Substitutions in a minibinder against a halobacterial DUF4397 protein

An isoleucine on a short helix, flanked by aspartates and close to an arginine, offered a hydrophobic foothold in a largely polar site. It belonged to the target, a DUF4397 domain-containing protein from Halobacteria, which was paired here with a 67-residue minibinder. All structures and binding effects described were predicted by computation, and none was measured in a laboratory.

Target sequence: MIRNTSTSRRTVLSSIVTGAAVAVSGCMSGSSETNQSEADETKDEDNGIFDAVFVEEMDLVLELTEESSIDHVNVIAPDGELFAERTIPTGVRRETIQIGTSYTPGDYEIIAVEDEEEQATQSLTIEPDVDITDLRLARNHPEEMVEGASDIDIRTETIIRLENDGTGPDEIVGLSFSGDIPRPTPSNFSESGIYDTESDLNRHTDSVVLLPDDEILIYSQLMPFSASGDNVSCSPNTVEGEFEVNLESAVREDPTSASYMISYTGKDLNECEIEVESKT

Starting binder sequence: SKRYEIVLDSLDAIESLKVELQDNGIFLKTGIRYEEEKDENGDIRYRVYFKAEDGVDIEKILEKFRQ

Computed backbone of the complex, before any changes:
Amino acid sequence: MIRNTSTSRRTVLSSIVTGAAVAVSGCMSGSSETNQSEADETKDEDNGIFDAVFVEEMDLVLELTEESSIDHVNVIAPDGELFAERTIPTGVRRETIQIGTSYTPGDYEIIAVEDEEEQATQSLTIEPDVDITDLRLARNHPEEMVEGASDIDIRTETIIRLENDGTGPDEIVGLSFSGDIPRPTPSNFSESGIYDTESDLNRHTDSVVLLPDDEILIYSQLMPFSASGDNVSCSPNTVEGEFEVNLESAVREDPTSASYMISYTGKDLNECEIEVESKT
Amino acid sequence: SKRYEIVLDSLDAIESLKVELQDNGIFLKTGIRYEEEKDENGDIRYRVYFKAEDGVDIEKILEKFRQ
């Protein structure tokens, strides 16, 4: 008979014990504890049970050594709660756990269990790291717009390249523009403001998933550049300014942003040359 | 959702309509689409259509562009 209730609670408590125990003597005895508490990094004990622990696309992947006889894995989220629990069938050396885009970014603990006893703990940081690596005005690069883009789409929209150099997937749910542009995003705008090549027929998607080590193009459904706008003016003498692009994530609390130098030269916005240069 | 249609005389008018809808926070399910056609005098005009959640504000916006 398996004592699964006790195992589940002990797993949670084990993460506490691993962190706290106390190390009874404050934890573990004064001198040892003091040295260990000075260590800035939380390094797990690798007892030769895990060959690899990593994220692939939207899955946490666990690869076990040939010597492994573990029968259970518990995954602890950064807040100390149980994220996932898996029974490892005999002979299985590779297990996957779906994480999607609803996870909390941070440090995860992967705890290998055999017969209700913890055998190893592996630590892994899972978090996105998304950057805006390029922004182009569609009016300056009409051949780079989606197939079937209208003249209005090309006149007014932007093409944005994103990279995720993080260890976890991301989900972009919002886009906004601010600064010296004809049409900054209204503060009461409540849609995503984006689309991609998979959603180009609708010119809208609620979100875009960006996998680890991947890059994509997104397009602004929003129209930061239009012939009608009071925020900037074109003139025969070049007028220079600055604007910011912000991306909201469903996974991260902090937005991704980039700033650009922009110049306007021409009679009016209808006949204006508009050029963009990265500040970074 | 409801389909809306309007005839406009220029691409600039279509752009202004799309801007007005965006400024009022109106979500367009398939964006703004249009087809070029000619009137009885041979002048270019545009048959413009889009889909959005039904709303009294949308018809009021369209009336601005019909005049």

In the starting model, the binder's first helix laid Leu11, Ile14 and Glu15 against that isoleucine, target Ile152, and continued past target Met223 and Arg183. The following binder loop ran near target residues 201 to 204, and binder Tyr34 reached target Asp151 from a strand. Each variant was built on and compared with the baseline, meaning the best design up to that point.

The first variant was E15M/T30Y. Binder Glu15 had formed a salt bridge with target Arg155 and a hydrogen bond to the Ala227 backbone, while resting against Ile152, Thr156 and Ser226. Binder Thr30 had only grazed target Leu201, Asn202 and Arg203. The pair was predicted to impair binding. No reliable bound arrangement emerged, so the loss of the carboxylate was a plausible cause but could not be separated from the loop change.

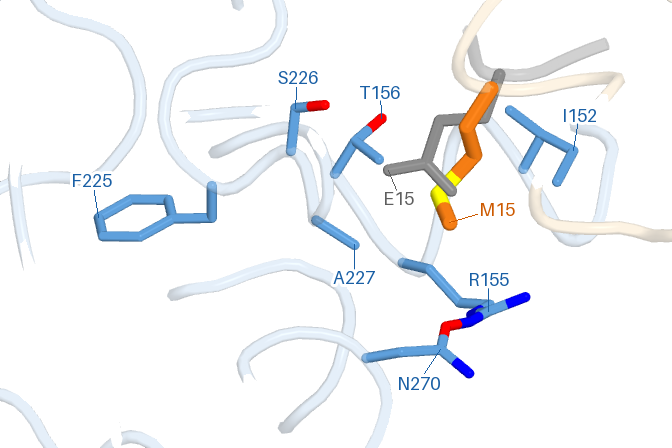
E15M near target Ile152, Arg155 and Ala227, with the old side chain in gray, the new one in orange and target residues in blue. Each close-up shows one of several predicted models, with close polar atoms joined by dashes; the description keeps to bonds found in a majority of the models.

E15Q changed the same glutamate alone, replacing the acid that faced target Arg155 with an amide. This was predicted to diminish binding sharply, and the binder could not be placed with confidence. Because glutamine has nearly the shape of glutamate but is neutral, the result suggested that the negative charge mattered.

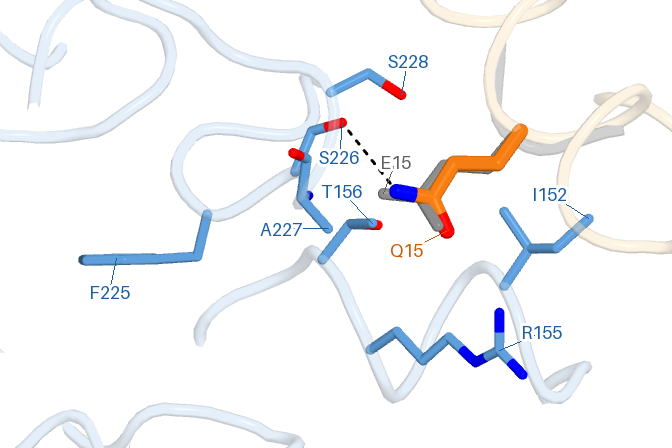
E15Q beside target Arg155, Thr156, Ser226 and Ala227.

L11M/D12E altered binder Leu11, which had leaned on target Ile152, and binder Asp12, which had paired with target Arg155. The variant was predicted to impair binding. Met11 still touched the isoleucine, but Glu12 lost the salt bridge and merely brushed target Asn270, and binder Gln22 came away from target Met223. The longer acid may have been poorly placed, although neither substitution was tested alone.

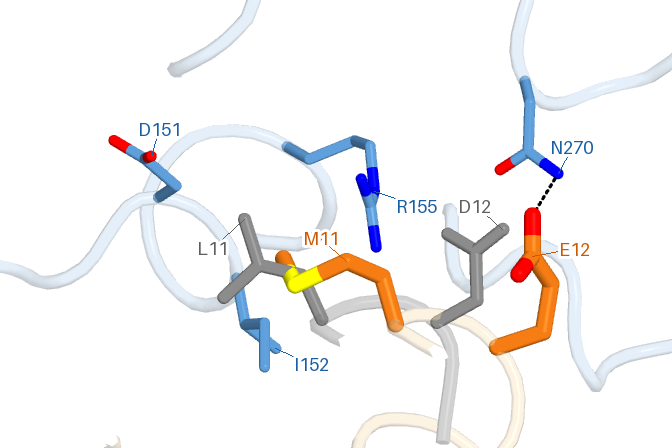
L11M/D12E with target Asp151, Ile152, Arg155 and Asn270.

E15Q/T30R combined the amide opposite target Arg155 with an arginine in place of binder Thr30, which had skimmed the target loop around Asn202. Together they were predicted to diminish binding greatly. No trustworthy complex was obtained, and the arginine evidently did not make up for the missing glutamate.

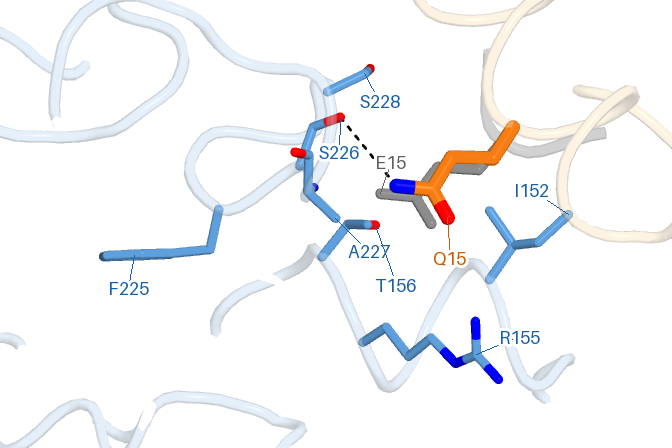
The E15Q substitution of this pair, near target Ile152, Arg155 and Ser226.

In E15D/K29Y, the acid bridging to target Arg155 was shortened, and binder Lys29, previously in faint contact with target Asn202, became aromatic. The combination was predicted to impair binding. Its placement was too uncertain for contacts to be read. Aspartate kept the charge, so reach may also have mattered, though the tyrosine could have contributed.

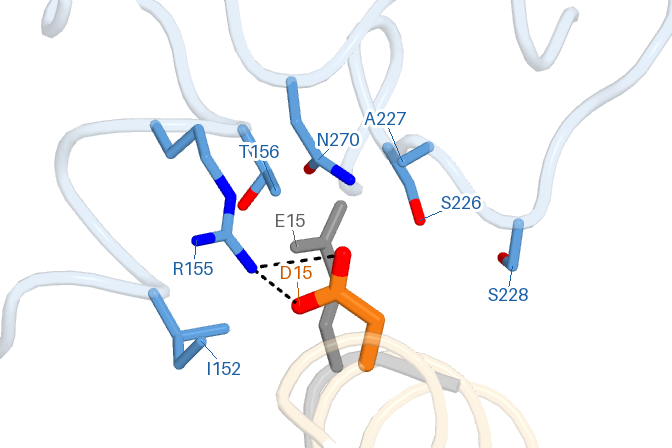
E15D among target Arg155, Ser226, Ala227 and Ser228.

E15F/F27W put a ring in place of the same glutamate and enlarged binder Phe27, which had lain against target Glu191 and His204. This variant was predicted to diminish binding, again without a dependable bound model. Phenylalanine could supply neither the salt bridge nor the hydrogen bond of Glu15, a likely cost, while the effect of the tryptophan remained unknown.

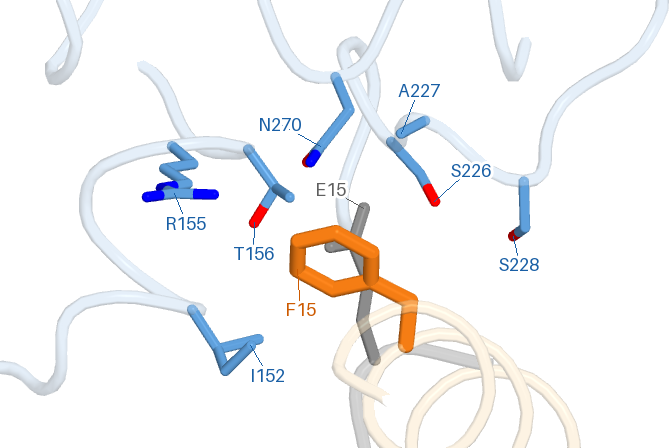
E15F near target Ile152, Arg155 and Thr156.

K18M/K29R replaced two binder lysines. Lys18 had formed salt bridges with target Asp153 and Glu157 and touched Met223, whereas Lys29 had scarcely reached target Asn202. The pair was predicted to boost binding greatly and became the baseline. Met18 settled against target Ile152 and Met223. Arg29 formed salt bridges with target Glu191 and Asp206, lay along His204 and made a main-chain hydrogen bond with the Arg203 backbone. Either the hydrophobic packing or the new charge pairing could have driven the gain, and both may have helped.

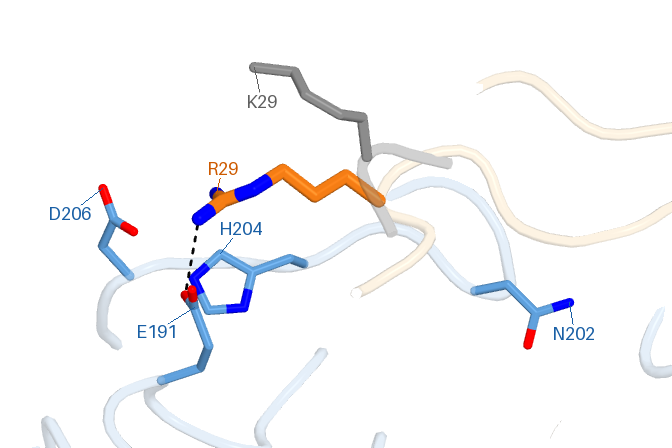
K29R with target Glu191, Asn202, His204 and Asp206.

G31R added a long side chain at binder Gly31, which had made only glancing contact with target Asn202. It was predicted to improve binding and was carried forward. Arg31 stretched across target Asp153, Glu157, Tyr195 and Asn202, with a salt bridge to Glu157 and hydrogen bonds to Asn202. Binder Leu11 and Tyr34 gained contact with target Ile152 as Glu15 lost it. The arginine probably supplied a positive partner to the acidic patch that binder Lys18 had once served.

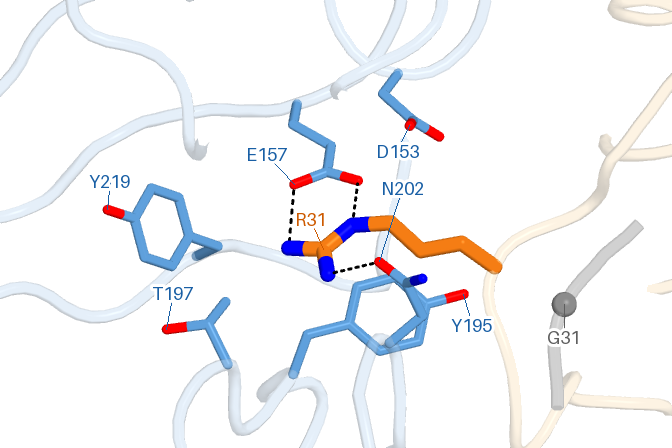
G31R among target Asp153, Glu157, Tyr195 and Asn202.

L11W/I14V enlarged one and trimmed the other of two binder residues resting on target Ile152. The change was predicted to impair binding. Trp11 spread over target Ser150, Asp151, Ile152 and Arg155, and Val14 still met Ile152, but binder Tyr34 lost both its hydrogen bond to the Asp151 backbone and its contact with Ile152. The bulky indole may have gained its surface at the tyrosine's expense.

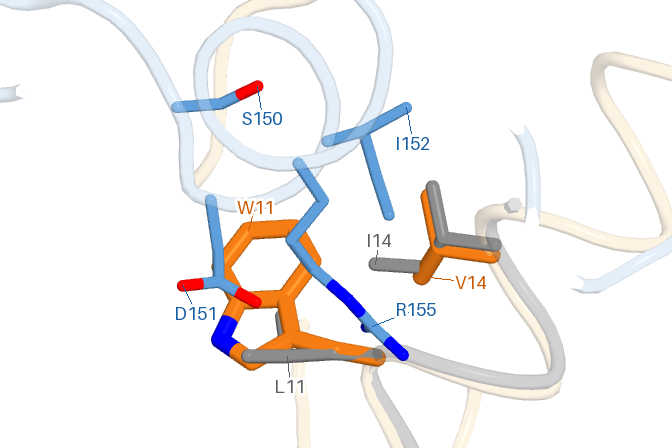
L11W/I14V beside target Ser150, Asp151, Ile152 and Arg155.

L28A cut back binder Leu28, a loop residue whose backbone had hydrogen-bonded to target Gln221. The substitution was predicted to diminish binding. Ala28 lacked that bond and only skimmed target Tyr195, His204 and Gln221, while binder Arg31 fitted less closely against target Glu157. Since alanine has the same backbone, the leucine side chain had probably helped to hold the loop in position.

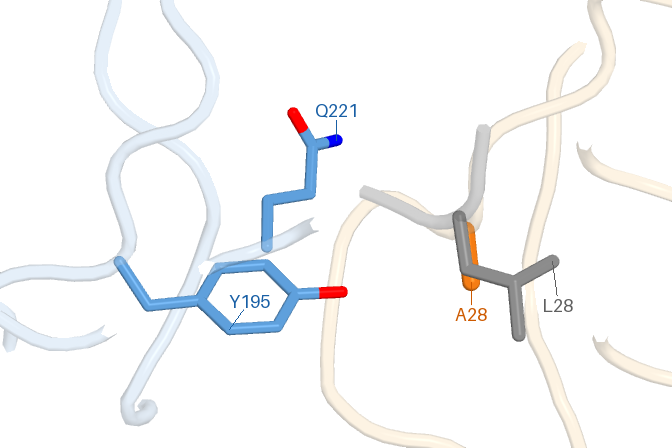
L28A with target Tyr195 and Gln221.

R31I placed a branched hydrocarbon where binder Arg31 had paired with target Glu157 and hydrogen-bonded to Asn202. This was predicted to impair binding severely. Ile31 touched only target Gly148 and Tyr195, and binder Met18 and Tyr34 both slipped off target Ile152. Taken with the earlier glycine, this implied that the position needed arginine's reach and polar chemistry more than simple bulk.

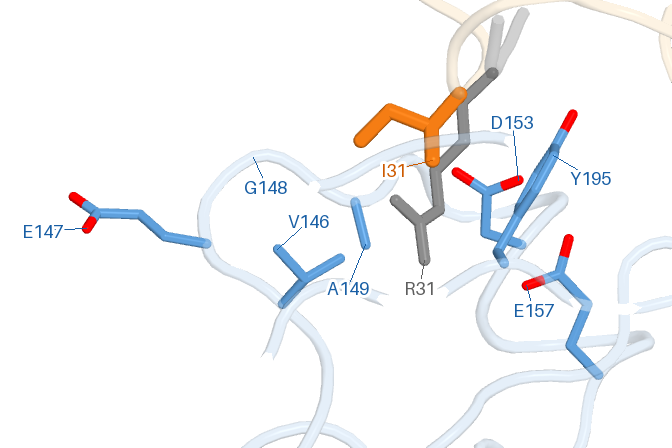
R31I near target Gly148, Asp153, Glu157 and Tyr195.

L11I/E15D changed the binder leucine on target Ile152 and the glutamate that, in this baseline, engaged target Arg155, Thr156, Ser226 and Ala227. The variant was predicted to diminish binding. Ile11 contacted target Ile152 and Arg155. Asp15 hydrogen-bonded to target Ser226, Ser228 and the Ala227 backbone but made no salt bridge, and binder Arg31 loosened its hold on target Asn202. The shorter acid seemed unable to span both the serine loop and Arg155, consistent with the earlier aspartate variant.

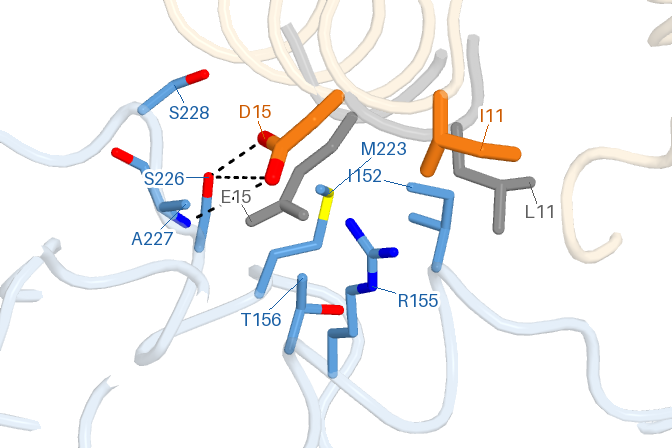
L11I/E15D with target Ile152, Arg155, Ser226 and Ser228.

Next came L11Q/Q22E. Binder Leu11 had covered target Ile152, and binder Gln22 had hydrogen-bonded to target Arg183 and the Gln221 backbone while touching Met223. These substitutions were predicted to impair binding. Gln11 hydrogen-bonded to target Asp151 and Arg155, and Glu22 paired with target Arg183 and met Leu222, but binder Asp12 lost its salt bridge to Arg155. The new polar contacts, which must compete with water, apparently did not repay those given up.

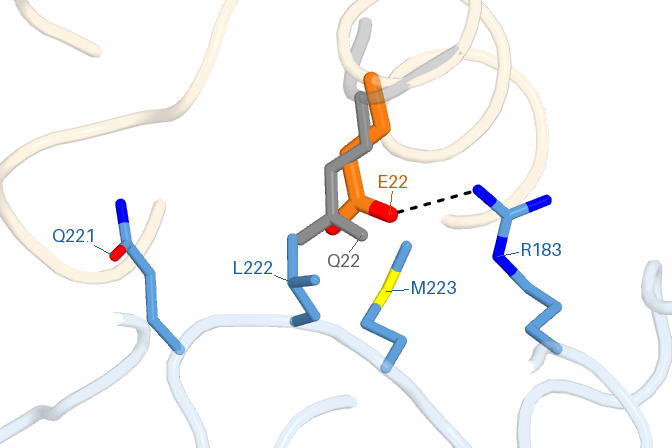
Q22E beside target Arg183, Gln221, Leu222 and Met223.

L11Q/Y34L replaced two binder residues bordering target Ile152. Tyr34 had also touched target Ser150 and bonded to the Asp151 backbone. The pair was predicted to diminish binding. Gln11 again bonded to target Asp151 and Arg155, while Leu34 retained only Ser150. In the binder loop, Thr30 gained packing but Arg31 lost its hydrogen bonds to target Asn202. Reduced hydrophobic cover on the isoleucine and removal of the tyrosine hydroxyl were both plausible costs.

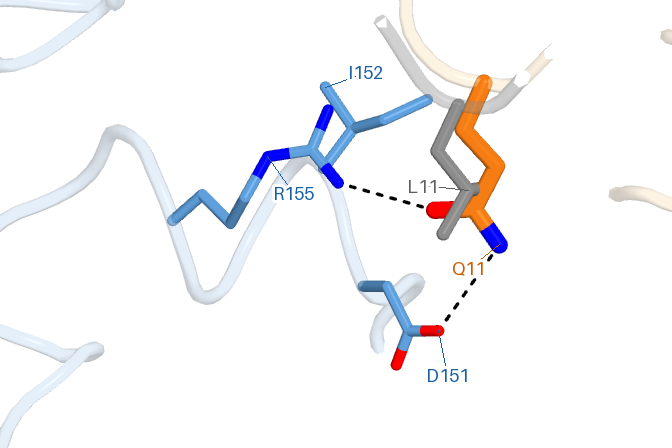
L11Q near target Asp151, Ile152 and Arg155.

L11R/Y34I exchanged the same leucine on target Ile152 and the same tyrosine bonded to target Asp151. It was predicted to impair binding. Arg11 formed a salt bridge with Asp151, and binder Arg31 gained one with target Asp153, yet Ile34 reached only target Ser150. Added charge pairs seemed a poor trade for the original packing and backbone hydrogen bond, though the two substitutions could not be judged separately.

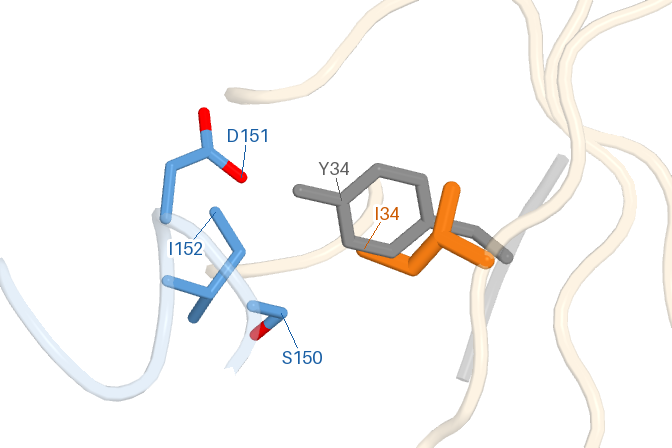
Y34I with target Ser150, Asp151 and Ile152.

V19G/K60A removed the side chain of binder Val19, which had sat against target Arg183, Met223 and Ser228, and shortened Lys60 on the binder's second helix, which had no lasting target contact. The variant was predicted to improve binding and became the baseline. The Gly19 backbone hydrogen-bonded to Arg183, while Ala60 stayed off the interface. Binder Phe27 shifted from target Glu191 to Pro186, binder Leu11 reached target Asp151, and binder Arg31 bonded to the target Leu201 backbone, although binder Gln22 lost its hydrogen bonds. Glycine usually destabilizes a helix, but here it may have allowed a closer approach. An indirect contribution from K60A could not be excluded.

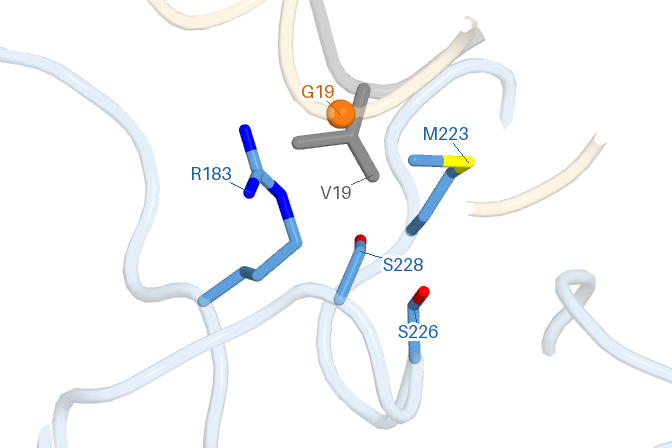
V19G among target Arg183, Met223, Ser226 and Ser228.

A13V/Y49R changed binder Ala13 in the first helix and Tyr49 in the third strand, neither of which had touched the target consistently. The pair was predicted to leave binding essentially unchanged, and the baseline was kept. Neither new residue engaged the target, which probably explained the indifference, although binder Phe27 lost its contact with target Pro186.

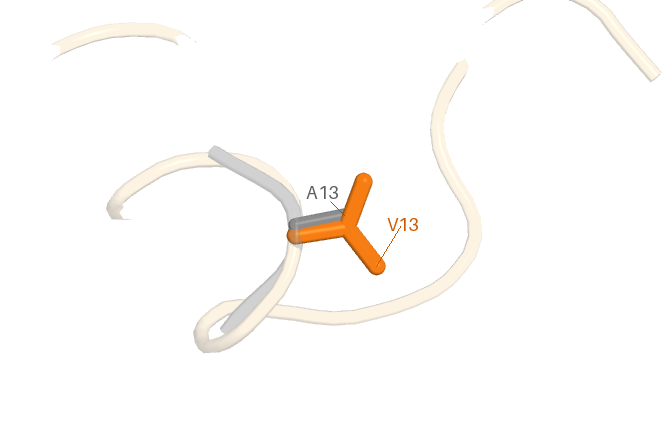
A13V, with no target residue near enough to be drawn.

The best design overall carried K18M/V19G/K29R/G31R/K60A. Together these substitutions were predicted to boost binding greatly over the start, and the interface was modelled with confidence.

Final binder sequence: SKRYEIVLDSLDAIESLMGELQDNGIFLRTRIRYEEEKDENGDIRYRVYFKAEDGVDIEAILEKFRQ

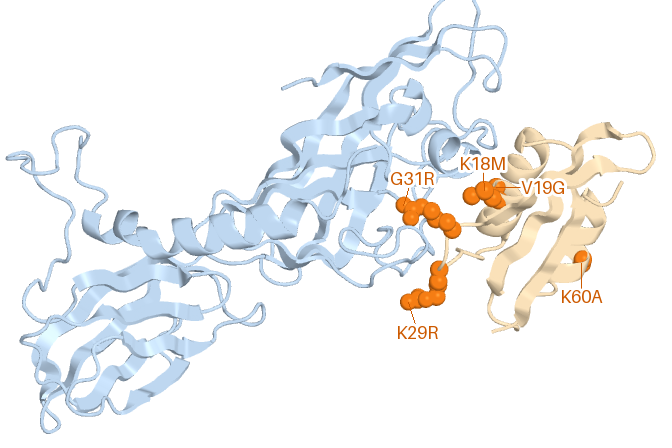
The final complex, with the target in pale blue, the binder in pale orange and side chains that differ from the start as orange spheres.

The predictions favored a binder helix that covered target Ile152 and Met223 with moderately sized hydrophobic side chains, here Leu11, Ile14 and Met18, and surrounded them with well-placed acids. Binder Glu15 appeared to need both its charge and its length to link target Arg155 with the loop around Ala227, while binder Asp12 and Asp23 paired with target Arg155 and Arg183, respectively. Glycine at binder position 19 was favored, though only tested alongside K60A.

In the binder loop, the predictions favored long, positive side chains facing the target's acids: Arg31 at Glu157 and, as part of a double substitution, Arg29 at Glu191 and Asp206. They also favored keeping binder Leu28 as a likely loop support and binder Tyr34 for its packing and its bond to the target backbone. The changes to avoid, on this evidence, were neutralizing or shortening Glu15, trimming Leu28, making position 31 hydrophobic, and giving up the fit of Leu11 and Tyr34 around target Ile152 for extra bulk or polar contacts.